Side-chain substitutions in a minibinder against a MerR domain

The target is the HTH merR-type domain of the mercuric resistance operon regulatory protein from Pseudomonas sp.

Target sequence: NLTIGVFAKAAGVNVETIRFYQRKGLLLEPDKPYGSIRRYGEADVTRVRFVKSAQRLGFSLDEIAELLRL

Starting binder sequence: MMGEFERLVKEVESYRPAFGDDVDFIVYIFKRLVKNGYNLEKTVAKLKKMPELMKALSEGKITSKAIRKELMEFIRKISAEQ

Predicted complex (target, then binder):
């Protein structure tokens, strides 16, 4: 269970990139427990690494969303 | 046929030191195909008929617009058959 800052570091992106992916529907924003902060897991890190890699390789966000629906 | 697919995944993983981001991309796709129960025998058979895509996947490297287009067409075909 990672905080967003540790998650971003593990995935090799900045926090703004995480927020961008969430706004675009490429990454699910986890629920916020009452009185606590949002947590991220290994599946989130793997997904962000995938999205980052796909963008670097030249896939469009629409193509990436299509791949994520596999 | 599972053995052929597993060999492909293992070979792609071996390129990780040199092609980390490309390997992350390809491995994610392979793992999704397995996890979601796609027919791996038919998937491998289709890949064998796409030599440029097969080469790119086995080397862990997607480097051209033509290969990206071919990959998307491949994904769409296997999804439609599921």
């Amino acid at each position: 269970n990672l905080t967003i800052g540790v998650f971003a570091k593990a995935a090799g992106v900045n926090v703004e990139t995480i927020r961008f992916y969430q706004r675009k529907g490429l990454l699910l924003e986890p629920d916020k427990p009452y009185g606590s902060i949002r947590r991220y897991g290994e599946a989130d890190v793997t997904r962000v690494r995938f999205v980052k890699s796909a963008q670097r390789l030249g896939f469009s966000l629409d193509e990436i969303a299509e791949l994520l629906r596999l | 046929m599972m053995g052929e697919f597993e060999r492909l995944v293992k070979e792609v993983e071996s390129y990780r030191p040199a092609f980390g981001d490309d390997v992350d991309f390809i491995v994610y796709i392979f793992k999704r195909l397995v996890k979601n129960g796609y027919n791996l025998e038919k998937t491998v058979a289709k890949l064998k008929k796409m030599p440029e895509l097969m080469k790119a996947l086995s080397e862990g490297k997607i480097t051209s617009k033509a290969i990206r287009k071919e990959l998307m067409e491949f994904i769409r075909k296997i999804s439609a058959e599921q």

All structures and binding changes here were computed by a model that predicts and rates each interface; none was measured.

1. The first variant, D21T/M72F, used the starting binder as its template. D21 in binder helix 2 had a salt bridge to target R56 and a backbone hydrogen bond to S53, while M72 in helix 4 lay against target F59, E63, E66 and L67. The pair was predicted to bind far worse. No reliable complex emerged, so either the lost charge or the rigid ring could have been responsible.

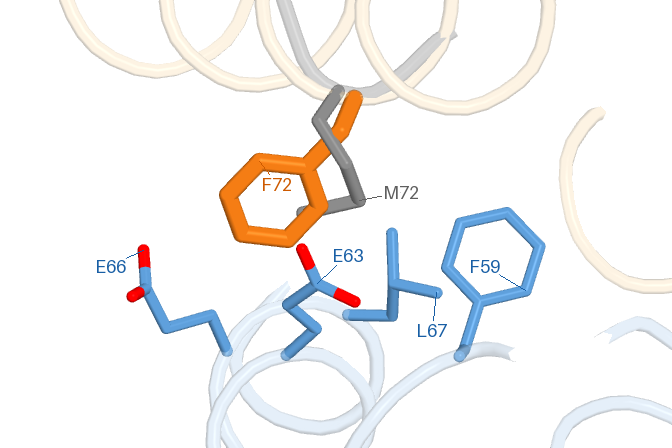
M72F beside target F59, E63, E66 and L67, with the old side chain gray, the new one orange and target residues blue. Only one of the repeated predictions is pictured each time, with dashes for its possible hydrogen bonds; the text goes by what most predictions agree on, which may be fewer bonds.

2. R32W replaced a helix 2 arginine that hydrogen-bonded to the backbone of target L68 and L70. The calculation strongly disfavored it and could not place the binder with confidence. The bulky indole may have fitted poorly against the end of the target chain.

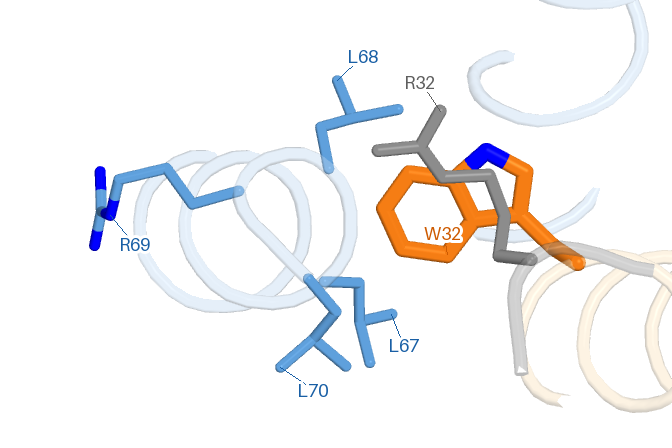
R32W with target L67, L68, R69 and L70.

3. R68Q changed a helix 4 arginine that lay along target L57, G58 and F59 and hydrogen-bonded to the L57 backbone. This variant was predicted to bind better and became the template. Glutamine kept the hydrogen bond and the F59 contact, while binder I29 reached target L70 and binder D21 lost some contacts. A neutral donor apparently sufficed here, though the source of the gain was unclear.

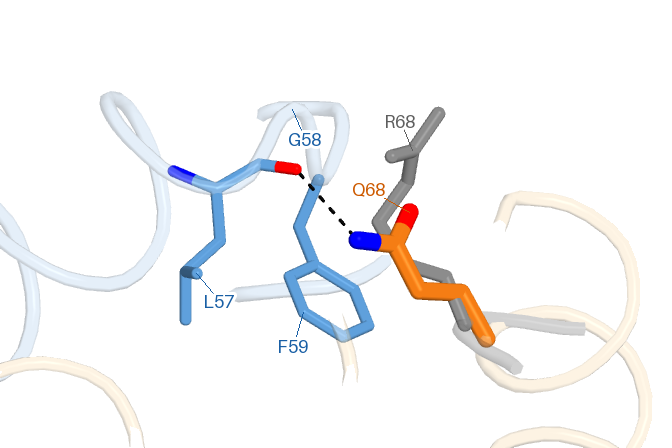
R68Q next to target L57, G58 and F59.

4. Y28F removed the hydroxyl from a helix 2 tyrosine resting on target T46 and F50. Predicted binding was about the same, and tyrosine stayed. The ring left T46 but retained F50, suggesting that the hydroxyl contributed little in this template.

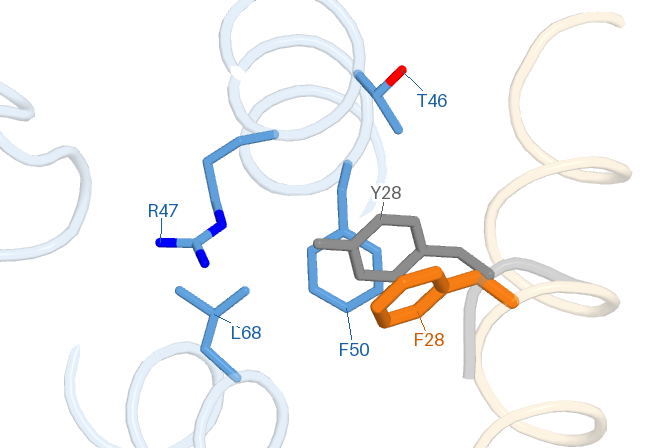
Y28F among target T46, R47, F50 and L68.

5. Q68M exchanged the glutamine that bonded to the target L57 backbone and touched F59. The calculation showed no real preference, so the template stood. Methionine made nonpolar contact with both residues, which perhaps offset the missing hydrogen bond.

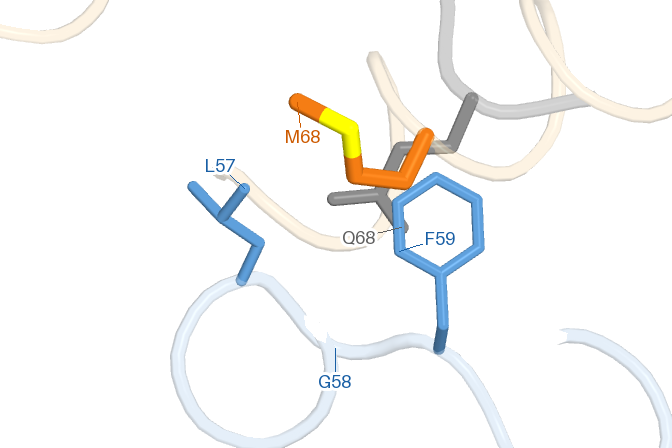
Q68M beside target L57, G58 and F59.

6. D24N/F25V/S79K altered both interface helices. Binder F25 had contacted target F50, A54, L57, F59 and L67, whereas D24 had no steady partner and S79 only grazed target L70. A large predicted gain made this the template. V25 sat against target F50, S53, A54 and L57, N24 and K79 made only glancing contacts, and binder D22 engaged target S53, R56 and L57. A smaller hydrophobic residue may have let helix 2 settle better, but no substitution was tested alone.

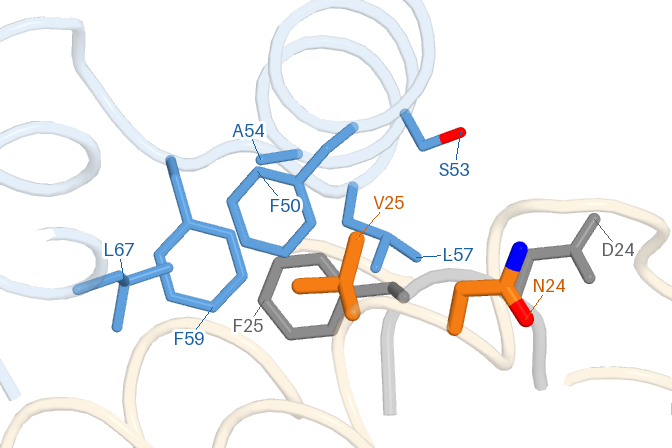
F25V and D24N with target F50, S53, A54, L57, F59 and L67.

7. I29V/I75V shortened I29 in helix 2, which touched target L67 and L70, and I75 in helix 4, which touched L70. Modelled binding hardly moved, and the pair was not kept. Both valines preserved those contacts, so the extra methyl groups seemed dispensable.

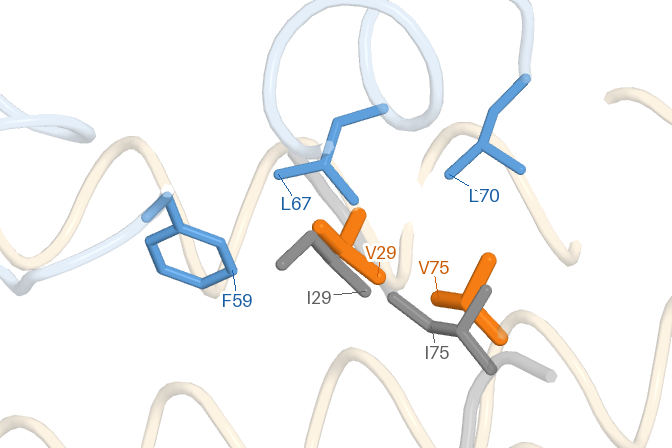
I29V and I75V near target F59, L67 and L70.

8. D22L/R32E changed two charged residues in helix 2. D22 had a hydrogen bond to target S53, a salt bridge to R56 and contact with L57, while R32 bonded to the target L70 backbone. The variant was expected to be a far weaker binder. L22 kept only L57, and E32 scarcely reached L70. Glutamate cannot donate a hydrogen bond to backbone carbonyls and may have been repelled by them, although its effect was not isolated.

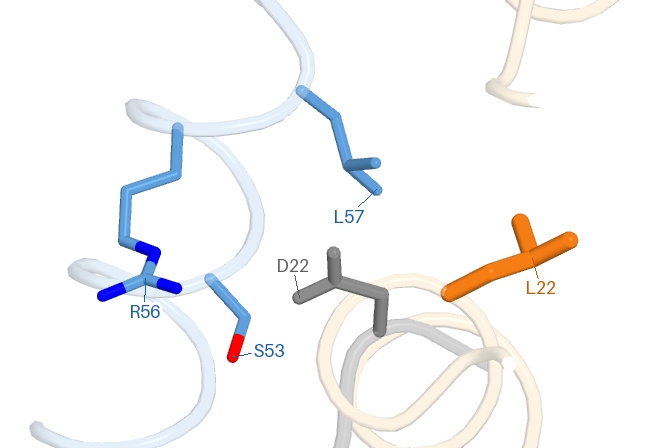
D22L facing target S53, R56 and L57.

9. D22L/I29V again replaced the aspartate that engaged target S53, R56 and L57, now together with the isoleucine on target L67 and L70. The calculation slightly favored this pair, and it became the template. L22 lay on target L57, V29 kept L67, and binder D21 took over contacts with S53 and R56. That handover probably compensated for the lost aspartate. It had also occurred in variant 8, which pointed to R32E as the main liability there.

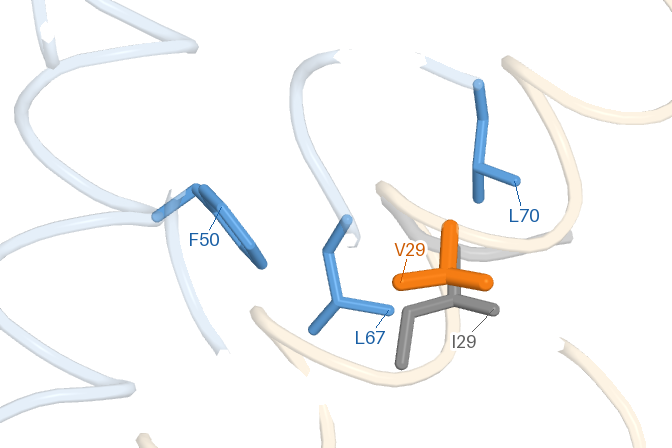
I29V near target F50, L67 and L70, with the old binder superimposed on the new pose.

10. V29Y/Y38W/K65W enlarged V29, which touched target L67, the loop residue Y38, which touched target L70, and K65 in helix 4, which brushed target L57 and G58. The result was a predicted loss. Y29 reached L67 and L70, W38 stayed on L70, and W65 had no stable partner. Binder R32 traded its L70 hydrogen bond for a salt bridge to target E29, and binder V25 left target F59, suggesting that the added bulk shifted helix 2.

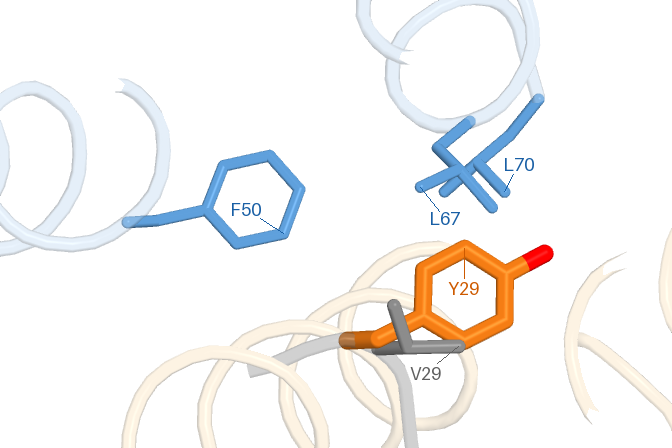
V29Y with target F50, L67 and L70.

11. K79W replaced a helix 4 lysine lying near the like-charged target R69. Predicted binding was essentially unchanged, and lysine was retained. Tryptophan leaned on target R69 and L70, but binder Y38 lost L70 and binder R76 packed less against target E66, so the changes may have cancelled.

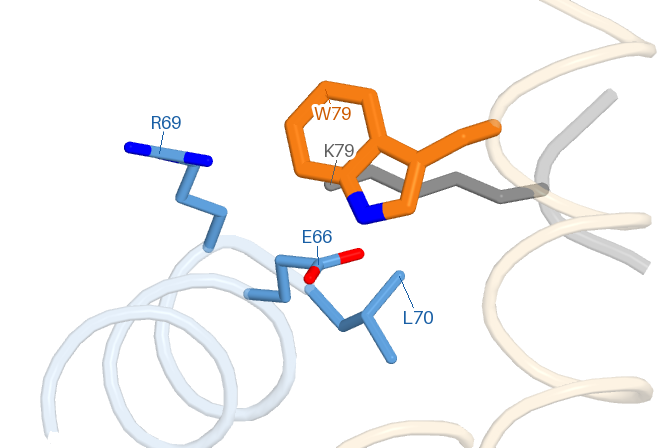
K79W beside target E66, R69 and L70.

12. V25K/V29H changed the helix 2 valines, with V25 contacting target F50, S53, A54, L57 and F59, and V29 contacting L67. A large predicted loss followed, with no dependable binding pose. Burying charged or polar groups against this hydrophobic surface was probably costly, though the two effects could not be separated.

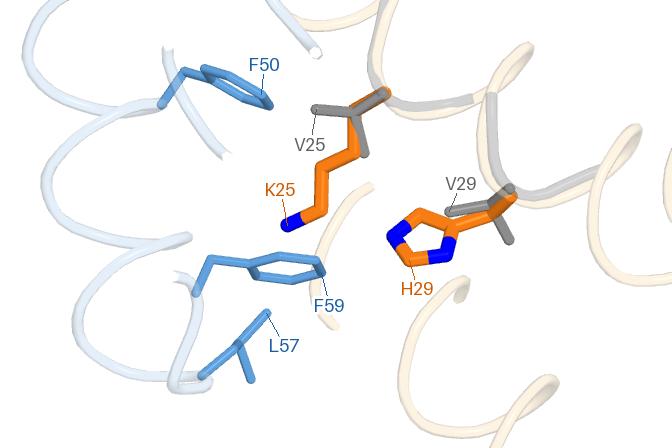
V25K and V29H near target F50, L57 and F59, with the old binder overlaid on the new pose.

13. R32H/N36F replaced two helix 2 residues that hydrogen-bonded to the target backbone, R32 at L68 and L70, and N36 at L70. The variant was predicted to bind worse. H32 retained the L68 bond and touched both leucines, but F36 made no lasting contact. Losing both residues' bonds to L70 was a plausible cause, even though binder Y38 formed a new one.

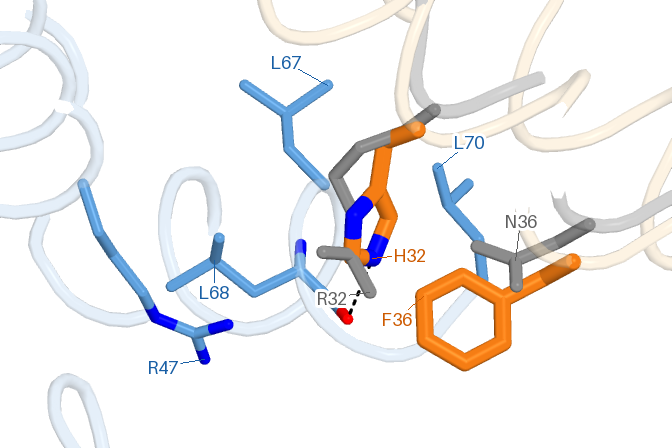
R32H and N36F with target R47, L67, L68 and L70.

14. I62T altered a binder loop residue that had no steady target contact in this template. The calculation was indifferent, and isoleucine stayed. Threonine also lacked a partner, which likely explained why its polarity mattered little.

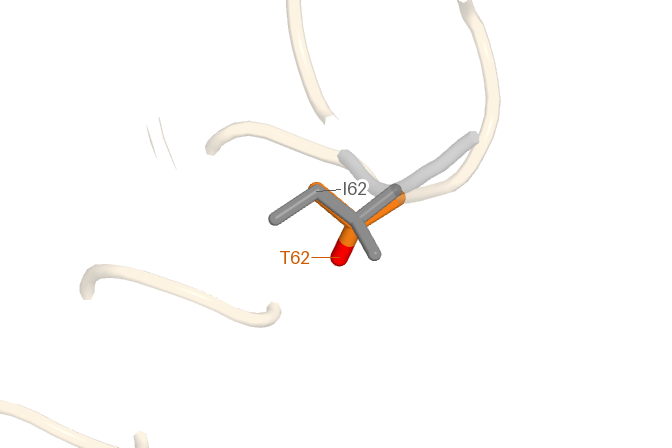
I62T, with no target residue close enough to be drawn.

15. Q68M was tried on the current template, where glutamine still bonded to the target L57 backbone and touched F59. It was expected to bind about equally well and was not adopted. Methionine lay along target L57, G58 and F59, again apparently exchanging a hydrogen bond for packing.

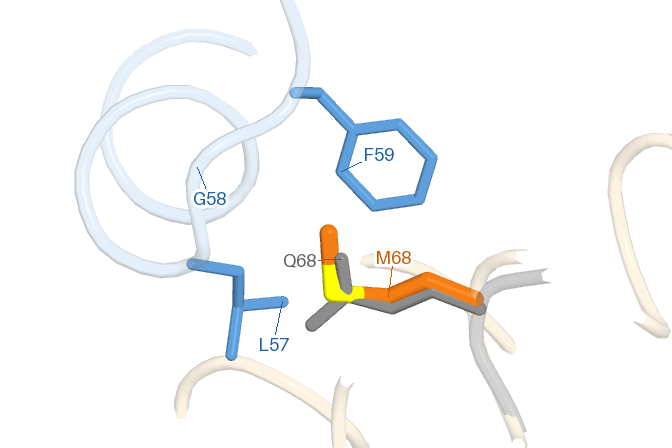
Q68M alongside target L57, G58 and F59.

16. Q68K put a positive charge in place of the same glutamine at target L57 and F59. There was no clear predicted gain or loss, so glutamine remained. Lysine kept F59, bonded to the target G58 backbone and formed a salt bridge with E63. Such surface ion pairs often yield little because water competes for both charges, as may have happened here.

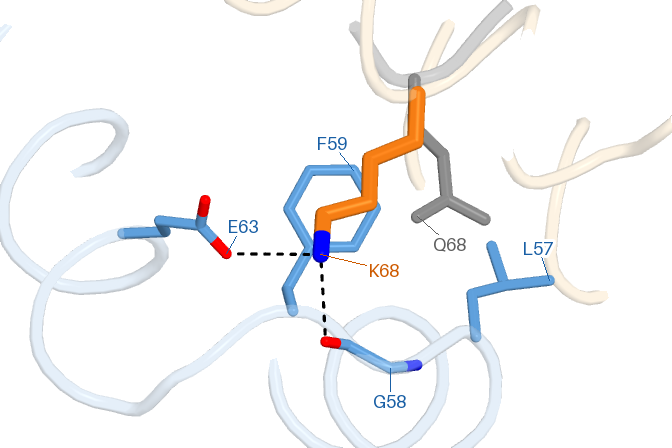
Q68K with target L57, G58, F59 and E63.

17. N24D/V25M changed N24, now hydrogen-bonded to target S53, and V25, seated among target F50, S53, A54, L57 and F59. The calculation disfavored the pair. D24 kept the hydrogen bond, but M25 lost S53 and A54. Like the original phenylalanine, methionine may have been too large for a close fit, although the restored charge could also have contributed.

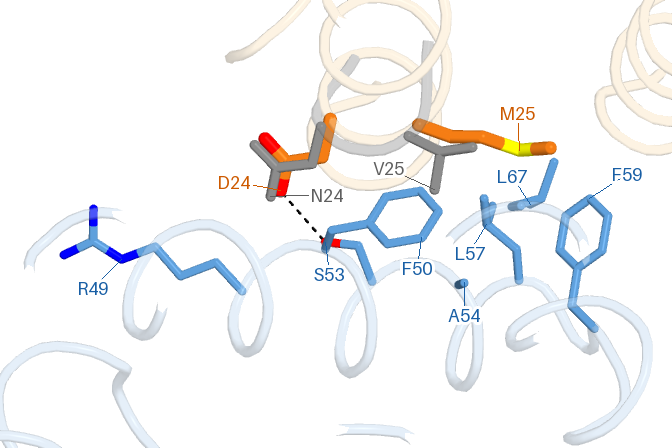
V25M and N24D amid target F50, S53, A54, L57 and F59.

18. R32Q/K48E/Q68K involved three binder helices. R32 bonded to the backbone of target L68 and L70 near the like-charged R47, K48 in helix 3 had no steady contact, and Q68 engaged target L57 and F59. Predicted binding stayed level, and the template was kept. Q32 and E48 had no stable partners, while K68 repeated its contacts from variant 16. The arginine's bonds thus seemed dispensable here, perhaps because repulsion from target R47 also disappeared.

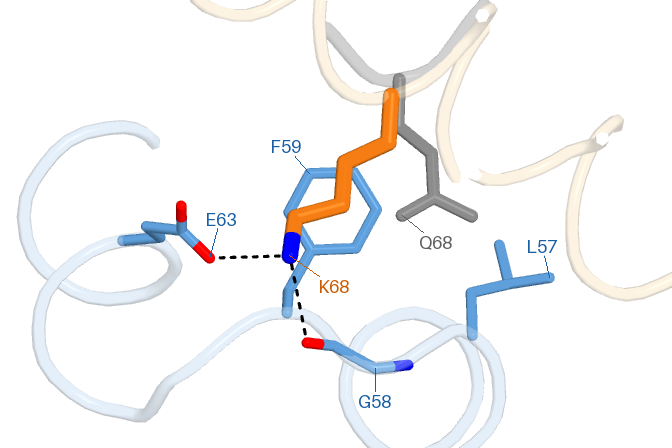
Q68K near target L57, G58, F59 and E63.

19. K79Q neutralized the binder lysine near target R69. It was expected to be neither a stronger nor a weaker binder and was not carried forward. Glutamine touched target L70, and, as with K79W, the result suggested that the charge repulsion had cost little.

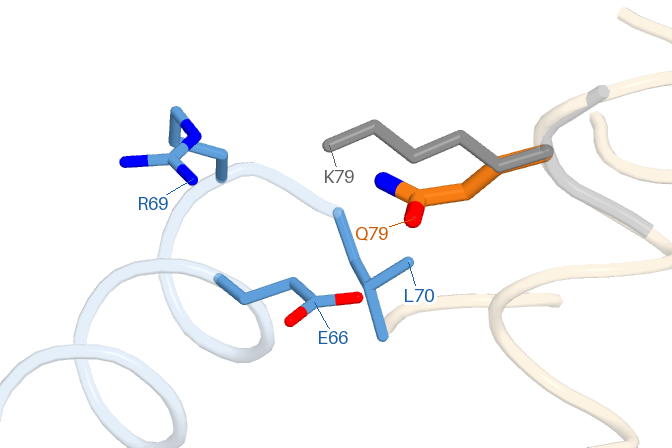
K79Q next to target E66, R69 and L70.

The best design overall was variant 9, which carried D22L/D24N/F25V/I29V/R68Q/S79K and was predicted to bind far better than the start.

Final binder sequence: MMGEFERLVKEVESYRPAFGDLVNVIVYVFKRLVKNGYNLEKTVAKLKKMPELMKALSEGKITSKAIQKELMEFIRKIKAEQ

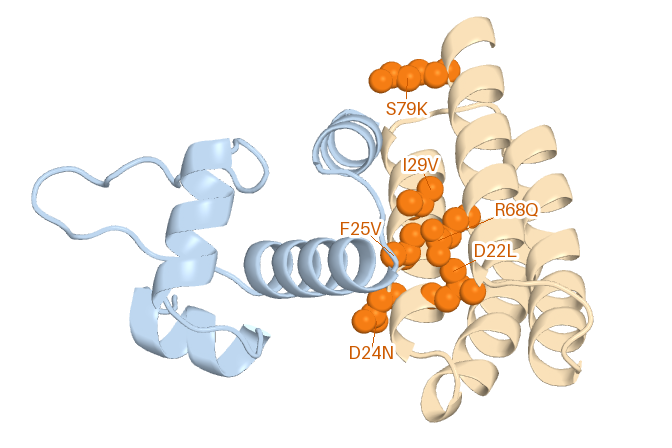
The final complex, with the target pale blue, the binder pale orange and side chains that differ from the start as orange spheres.

The predictions favored compact hydrophobic side chains on binder helix 2: valine at 25 against target F50, A54, L57 and F59, leucine at 22 on L57, and valine or isoleucine at 29 on L67. An aromatic ring at 28 also covered target F50. Binder M72 and I75 extended the packing over target L67, and binder L33 and Y38 flanked target L70.

Around this core, the favored design had polar partners: binder D21 and N24 at target S53, salt bridges from binder D21 to target R56 and binder R76 to target E66, and donors at 32 and 36 for the target's terminal backbone. Binder positions 62 and 79 were tolerant, and position 68 accepted glutamine, methionine or lysine, with glutamine preferred to arginine.

The calculation disfavored tryptophan at 32. It also disfavored combinations that put glutamate at 32, long or charged residues at 25, or rings at 29, 36 or 72, although these warnings rested on variants with several substitutions.